Interviewer: The binder covers a strand, a short helix and neighbouring loops on a type I restriction enzyme specificity protein from Mycoplasmatota.

The target is: MDENKGEYPVYSSQTTNNGEIGKLNYYMFDGEYVTWTTDGYYAGTFYYRNEKFSATTHCGVLSVKRGQKLLPKFLYYYLTYDSVNLKNSIVGTIPLFTSEMVSSIKIPIPSIDTQNKIVKILDRFSELTEGTKNSLPKEIKLRKQQYEYYKNKLLDFPKQ

The starting nanobody is: QVQLVESGGGLAKPGGSLRLSCVATGTSVKGLTAGWYRQAPGKDRELVAEIYIGGYTYYADSVKGRFTISRDDAKNAVYLQMSDLKSEDTAVYYCNIAIMDDDGIIRIKRSYWGQGTRVTVSS

Co-folded model of the target and the binder:
């Protein structure tokens, strides 16, 4: 932990600073991944990563195998959506979000074209939400509500 | 089939030393995150130390300066050198490694654990 002198991020279970707790001169992963916080108050917070990085035991990591018809960014959006619905459906907090729980999530695989369209739309709304950081509090709240509404609408697939 | 076997636990007096060993079979520990956790009776399992590729390490505050984690790739083993032992160090110690496993169309990081080795520190 005191060796935070490299250029590659280390991710753990915090949600501040994009999940980064420090940097090291090495990396465990290189490429497109979905990571998530496995514990803590905000357990089940998902991130899209496309970089060189490392993860502690408090940070879940998954990737899509080469040649599969599932976009990592679509998977990221879906897992984020699904985890919010789980949290809204229970009383209290989720203390852990384990790899076994993520493995049990049924992932819809619509056509690549549909996945790309959904990702493009959600990326655009995410950019608009980011672009209003310095706006009035009421406008920021409205933009976030719009983003959540469209995310829920676009990702509510029938379960198999 | 990944298996981790801890050894080196036992009875120690305060101020004493023990060296825990964790030998892996079914995988190489080279390039993997490995760590030691402990669980005292009636308490949650807690992280003690981790070692990463490149020799970078992490230690819980309660053990900094007293415990040292290391790895020997040739013996496929992870070690925890414990010095200046205290009664609060009494626990079952578990070895852990994390591996990216195949899971259908994805690969996902999973933790593997040993059965534990008991350390008792008492006068």
């Amino acid at each position: 932990m005191d060796e935070n002198k490299g250029e590659y991020p280390v991710y753990s279970s915090q949600t501040t600073n994009n999940g980064e707790i420090g940097k090291l001169n090495y990396y465990m992963f290189d490429g497109e991944y979905v990571t998530w916080t496995t514990d803590g108050y905000y357990a089940g917070t998902f991130y899209y990563r496309n970089e060189k990085f490392s993860a502690t035991t408090h940070c879940g990591v998954l990737s899509v195998k080469r040649g599969q018809k599932l976009l990592p960014k679509f998977l990221y959006y879906y897992l984020t959506y699904d985890s919010v619905n789980l949290k809204n459906s229970i009383v209290g907090t989720i203390p852990l979000f384990t790899s076994e729980m993520v493995s049990s999530i049924k992932i819809p695989i619509p056509s690549i074209d549909t996945q790309n369209k959904i990702v493009k739309i959600l990326d655009r709304f995410s950019e608009l939400t980011e672009g209003t950081k310095n706006s009035l509090p009421k406008e920021i709240k409205l933009r976030k509500q719009q983003y959540e509404y469209y995310k829920n609408k676009l990702l509510d697939f029938p379960k198999q | 089939q990944v298996q981790l076997v801890e050894s080196g636990g036992g009875l120690a007096k305060p101020g004493g030393s023990l060296r825990l060993s964790c030998v892996a079979t079914g995988t190489s520990v080279k390039g993997l995150t490995a760590g030691w956790y402990r669980q005292a009776p009636g308490k949650d399992r807690e992280l003690v130390a981790e070692i990463y590729i490149g020799g970078y390490t992490y230690y819980a505050d309660s053990v900094k300066g007293r415990f040292t984690i290391s790895r020997d790739d040739a013996k496929n083993a992870v070690y925890l050198q414990m010095s200046d032992l205290k009664s609060e160090d009494t626990a079952v110690y578990y070895c852990n490694i994390a591996i990216m496993d195949d899971d259908g169309i994805i690969r996902i990081k999973r933790s593997y654990w040993g059965q534990g080795t008991r350390v008792t520190v008492s006068s």

How does it sit there?

Designer: CDR3 pairs with the strand, while CDR2 rests around target Tyr26. Numbering is sequential along each chain. All complexes here are models, and all binding outcomes are predictions from them.

Interviewer: Are the binder mutations I53V and I108E worth making?

Designer: Not for binding; no change is expected. Val53 still touches target Tyr26. Glu108 keeps target Trp36 and Leu62, loses Val102 and hydrogen-bonds to Ser99, perhaps an even trade.

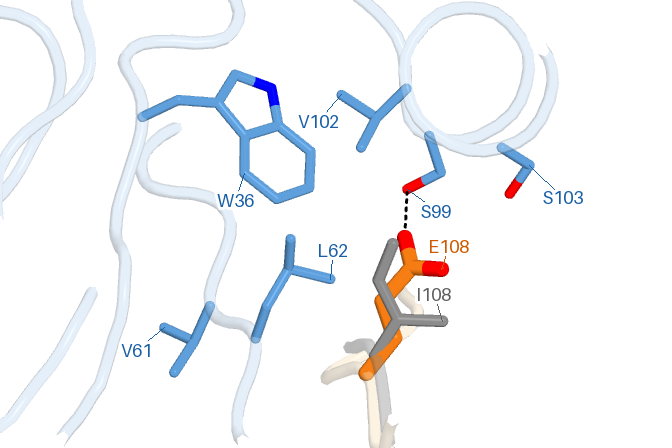
I108E near target Trp36, Leu62 and Ser99, with the old side chain gray, the new orange and target residues blue. Only one of the repeated predictions is pictured each time, with dashes for its possible hydrogen bonds; the text counts only contacts that most of the models share.

Interviewer: How does M100A with I105V compare?

Designer: Its predicted affinity falls far short. Ala100 gives up methionine's contacts with target Phe29 and Val61, and Val105 no longer reaches target Leu70. Lost hydrophobic contact is the likely cost.

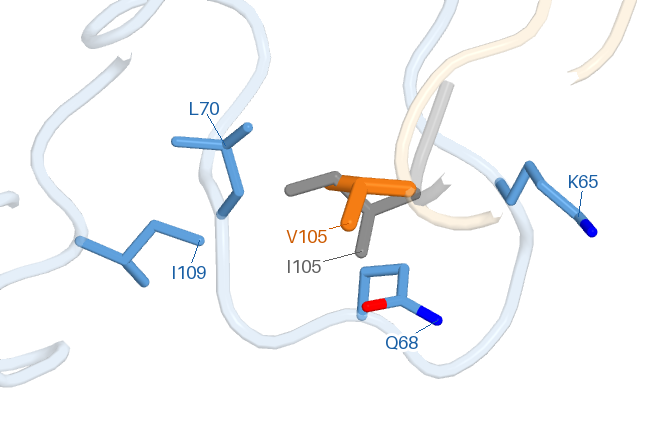
I105V near target Gln68 and Leu70.

Interviewer: Good or bad for binding: Y56F and I106L?

Designer: Neither, as modelled. Phe56 keeps target Leu24, Asn25 and Tyr26, so the hydroxyl seems dispensable. Leu106 shifts from target Ser63 to Leu62 and Val64.

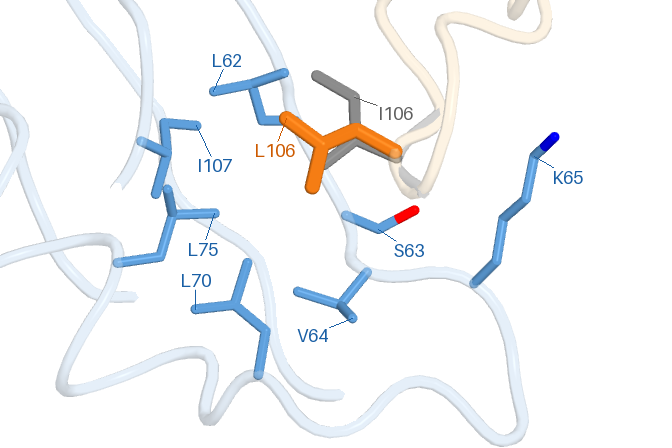
I106L near target Leu62, Ser63 and Val64.

Interviewer: Is Y56R with K109D worth it?

Designer: Probably not; predicted binding drops sharply. The variant cannot be placed reliably, so its contacts are unknown. Binder Lys109 donates hydrogen bonds to the backbone of target Thr56 and Cys59, which aspartate could not, though losing the binder's Tyr56 ring may also matter.

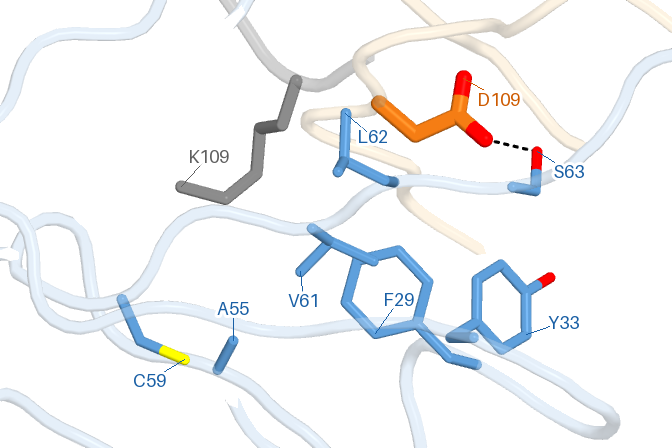
K109D with target Ala55, Cys59 and Val61.

Interviewer: How do Y52F, I53A and R107T together compare?

Designer: They outperform the start in predicted affinity, making this the best design so far. Phe52 adds target Leu24, Met28 and Ser54 to Tyr26, which Ala53 still touches. Thr107 keeps the backbone pairing with target Ser63 but leaves Lys65. Fuller ring burial and less repulsion between positive charges could both help.

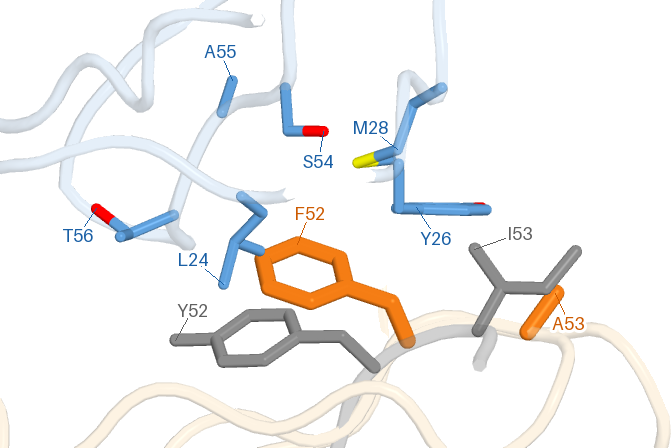
Y52F and I53A near target Leu24, Tyr26 and Met28.

Interviewer: On that design, are E50D, D103N and I105W good or bad?

Designer: Bad, by prediction. Asp50 and Asn103 still hydrogen-bond to target Thr57 and Ser103, respectively. Trp105 trades target Ile109 for Ile107, while binder Arg110 loses its bonds to target Ser99 and Ser103. The bulky ring may unsettle the loop.

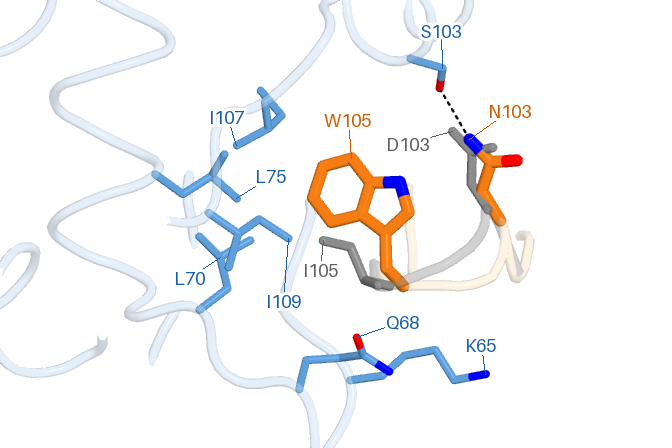
I105W and D103N near target Leu70, Ser103 and Ile107.

Interviewer: Are Y58L, I108M and R110S worthwhile?

Designer: Probably not; binding is predicted to fall. Leu58 still touches target Ile21 but loses a hydrogen bond to its backbone, and Met108 keeps isoleucine's partners. Ser110 forfeits the salt bridge to target Glu100 and bonds to Ser99 and Ser103, a plausible cost.

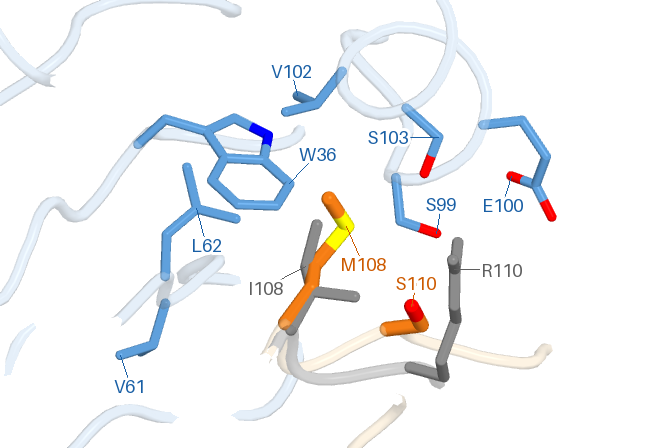
I108M and R110S near target Trp36, Ser99 and Glu100.

Interviewer: How does the N96H, T107I, I108V variant compare?

Designer: It falls short in modelled affinity. His96 preserves the bond to target Thr57, and Ile107 adds contact with target Lys65. Val108 loses target Trp36 and Val102, suggesting it is too short for that pocket.

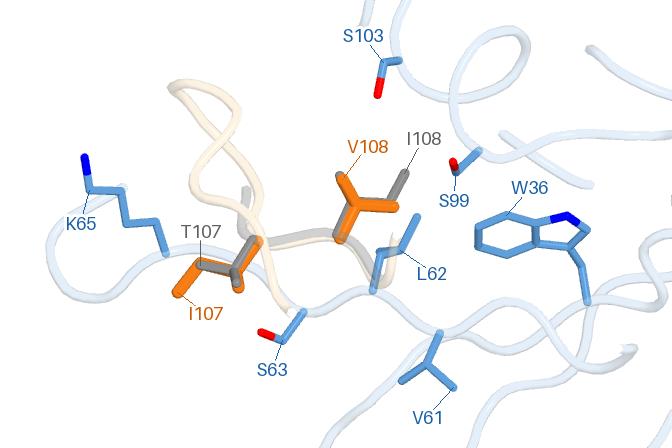
I108V and T107I near target Trp36, Leu62 and Lys65.

Interviewer: Good or bad: Y56F, N96D and R110Y?

Designer: Neither, in the predictions. Phe56 keeps target Asn25 and Tyr26. Tyr110 rests against target Ser99 without arginine's polar bonds, while Asp96 adds a hydrogen bond to target His58, possibly compensating.

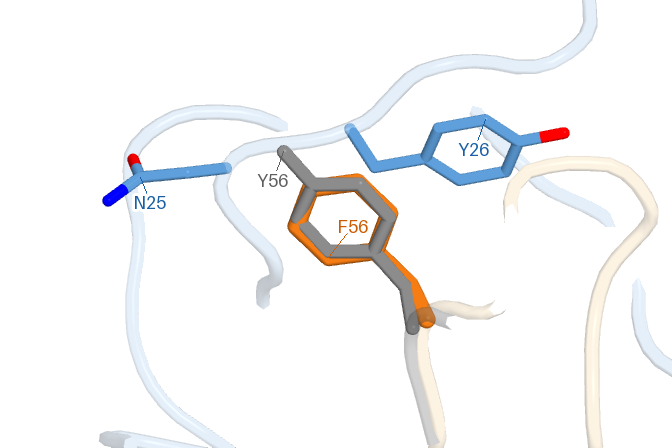
Y56F beside target Asn25 and Tyr26.

Interviewer: Is it worth combining Y56D, T57K and I105V?

Designer: Probably not; weaker binding is expected. Asp56 bonds to target Tyr26's backbone but has no ring to lay against it. Lys57 only grazes the target, as threonine did. Val105 loses target Leu70 and Ile109, so reduced hydrophobic contact may again matter.

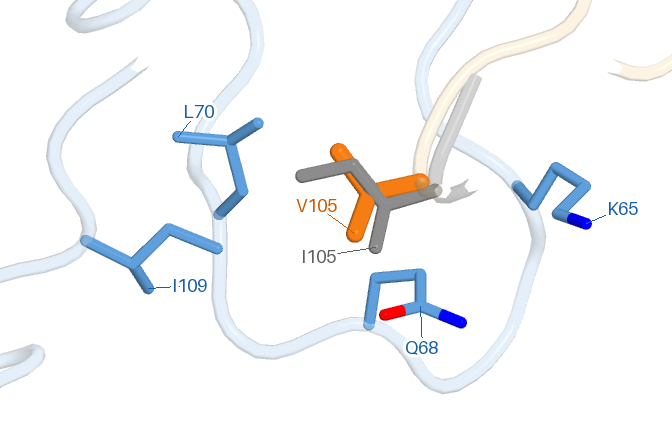
I105V near target Gln68, Leu70 and Ile109.

Interviewer: Where does the I105S, T107L, R110T variant stand?

Designer: Below the best design so far in predicted affinity. Ser105 hydrogen-bonds to target Gln68 but abandons Leu70 and Ile109. Leu107 gains target Lys65, while Thr110 loses the Glu100 salt bridge and both serine bonds. The losses apparently outweigh the gains.

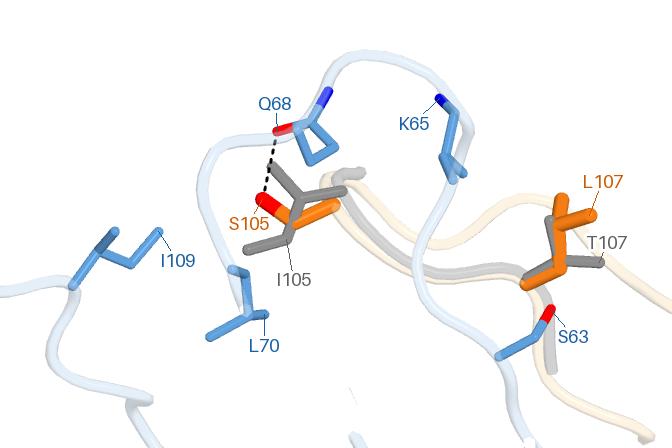
I105S and T107L near target Lys65, Gln68 and Leu70.

Interviewer: Good or bad: Y58L and D102E?

Designer: Good, as computed, and this becomes the best design so far. Leu58 stays against target Ile21 without tyrosine's hydrogen bond, and Glu102 keeps the salt bridge to target Lys65. Binder Arg110 gains a bond to target Ser99's backbone, but these small changes hardly explain the improvement.

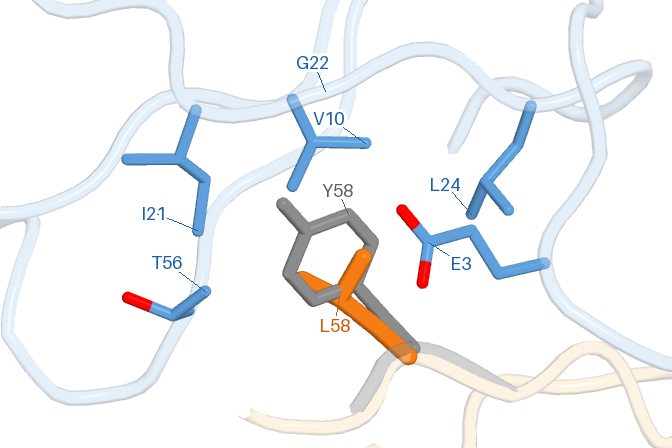
Y58L near target Val10, Ile21 and Leu24.

Interviewer: From there, are T107R and R110E worth making?

Designer: Probably not; predicted binding declines. Arg107 returns to target Lys65. Glu110 keeps a bond to target Ser99 but loses Ser103 and the Glu100 salt bridge. Both mutations bring like charges together, which may be the penalty.

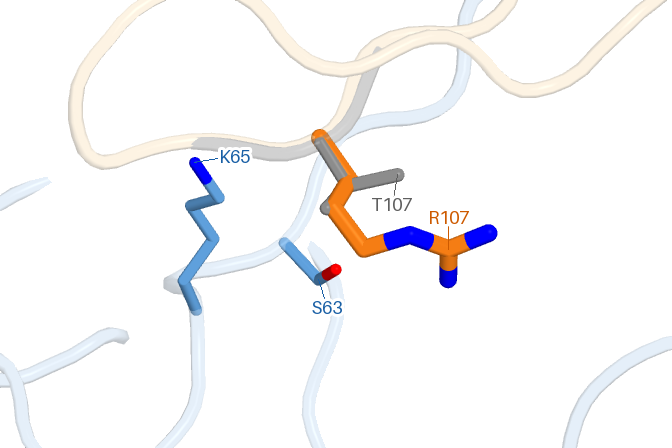
T107R beside target Ser63 and Lys65.

Interviewer: How do T33P, A34L and R110H compare?

Designer: They fall short in expected affinity. Pro33 settles against target Met28, and position 34 still makes no lasting contact. His110 bonds only to target Ser99, and binder Glu50 loses its bonds to target Thr57. Either loss could contribute.

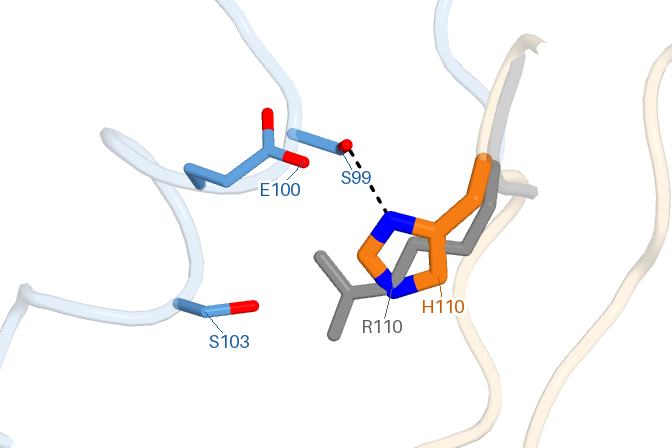
R110H near target Ser99, Glu100 and Ser103.

Interviewer: Good or bad: A53S, T57S and L58D?

Designer: Very bad, in the model. Ser53 slips from target Tyr26, Ser57 loses a hydrogen bond to target Asp2, and Asp58 leaves target Ile21. An acid probably suits neither that hydrophobic spot nor the nearby target Glu3.

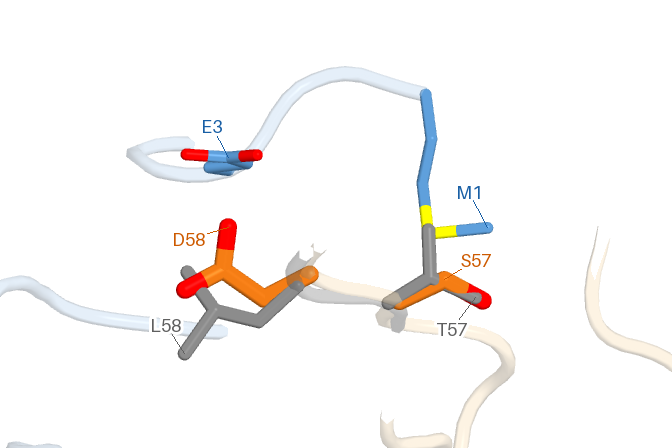
L58D and T57S near target Met1 and Glu3, with the old binder laid onto the new pose.

Interviewer: Are E50Y, I106Q and R110Y worth it?

Designer: Probably not; a large drop in binding is predicted. Tyr50 loses both hydrogen bonds to target Thr57, Gln106 only skims target Ser63, and Tyr110 touches target Glu100 without a salt bridge. R110Y appeared earlier in a neutral variant, so suspicion falls more on the other two.

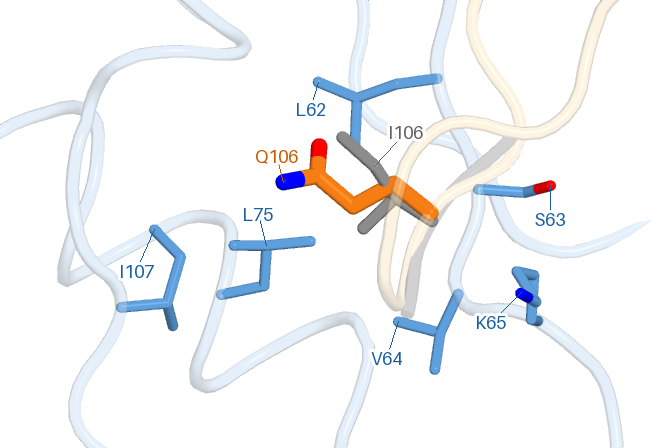
I106Q near target Leu62, Ser63 and Lys65.

Interviewer: How does L58I with D103Q and K109R compare?

Designer: Its predicted affinity closely matches the best design so far, which stays. Ile58 adds target Val10 and Leu24, and Gln103 keeps the bond to target Ser103. Arg109 preserves lysine's bonds to the target backbone and adds Ala55, so either positive side chain seems to fit.

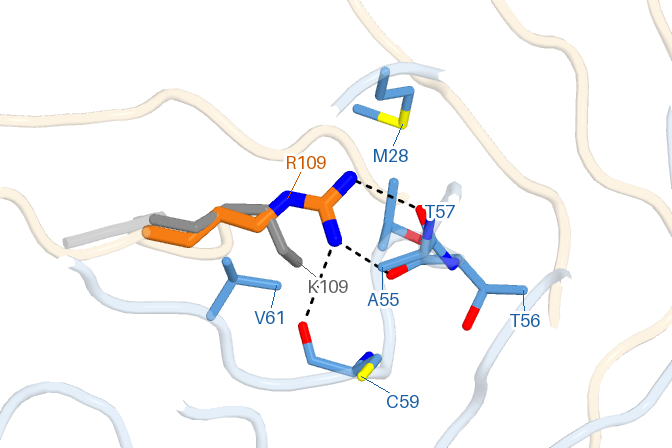
K109R near target Ala55, Thr56 and Cys59.

Interviewer: Which design is best overall?

Designer: The one carrying Y52F, I53A, Y58L, D102E and R107T. It is predicted to bind far better than the start, with a confidently modelled interface.

Its sequence is: QVQLVESGGGLAKPGGSLRLSCVATGTSVKGLTAGWYRQAPGKDRELVAEIFAGGYTLYADSVKGRFTISRDDAKNAVYLQMSDLKSEDTAVYYCNIAIMDEDGIITIKRSYWGQGTRVTVSS

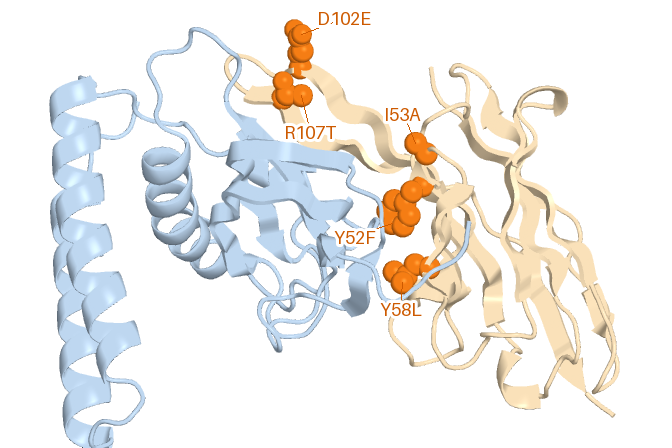
The final complex, with the target pale blue, the binder pale orange and side chains differing from the start as orange spheres.

Interviewer: What does this target want from a binder?

Designer: Mutations came in groups, so individual preferences are inferences. The predictions favor CDR3 backbone pairing with target Val61, Ser63 and Lys65, supported by binder Met100 against Phe29, Ile105 against Leu70, and a residue at 108 long enough to reach Trp36. They also favor an acid at binder 102 for target Lys65, lysine or arginine at 109 for backbone oxygens, and arginine at 110 for Glu100, though one tyrosine variant holds level.

In CDR2, they favor aromatic rings at binder 52 and 56 around target Tyr26, a hydrophobic residue at 58 against Ile21, and Glu50 bonding to target Thr57. They argue against shrinking the CDR3 hydrophobic anchors, charging binder position 56, or placing acids at 58, 109 or 110.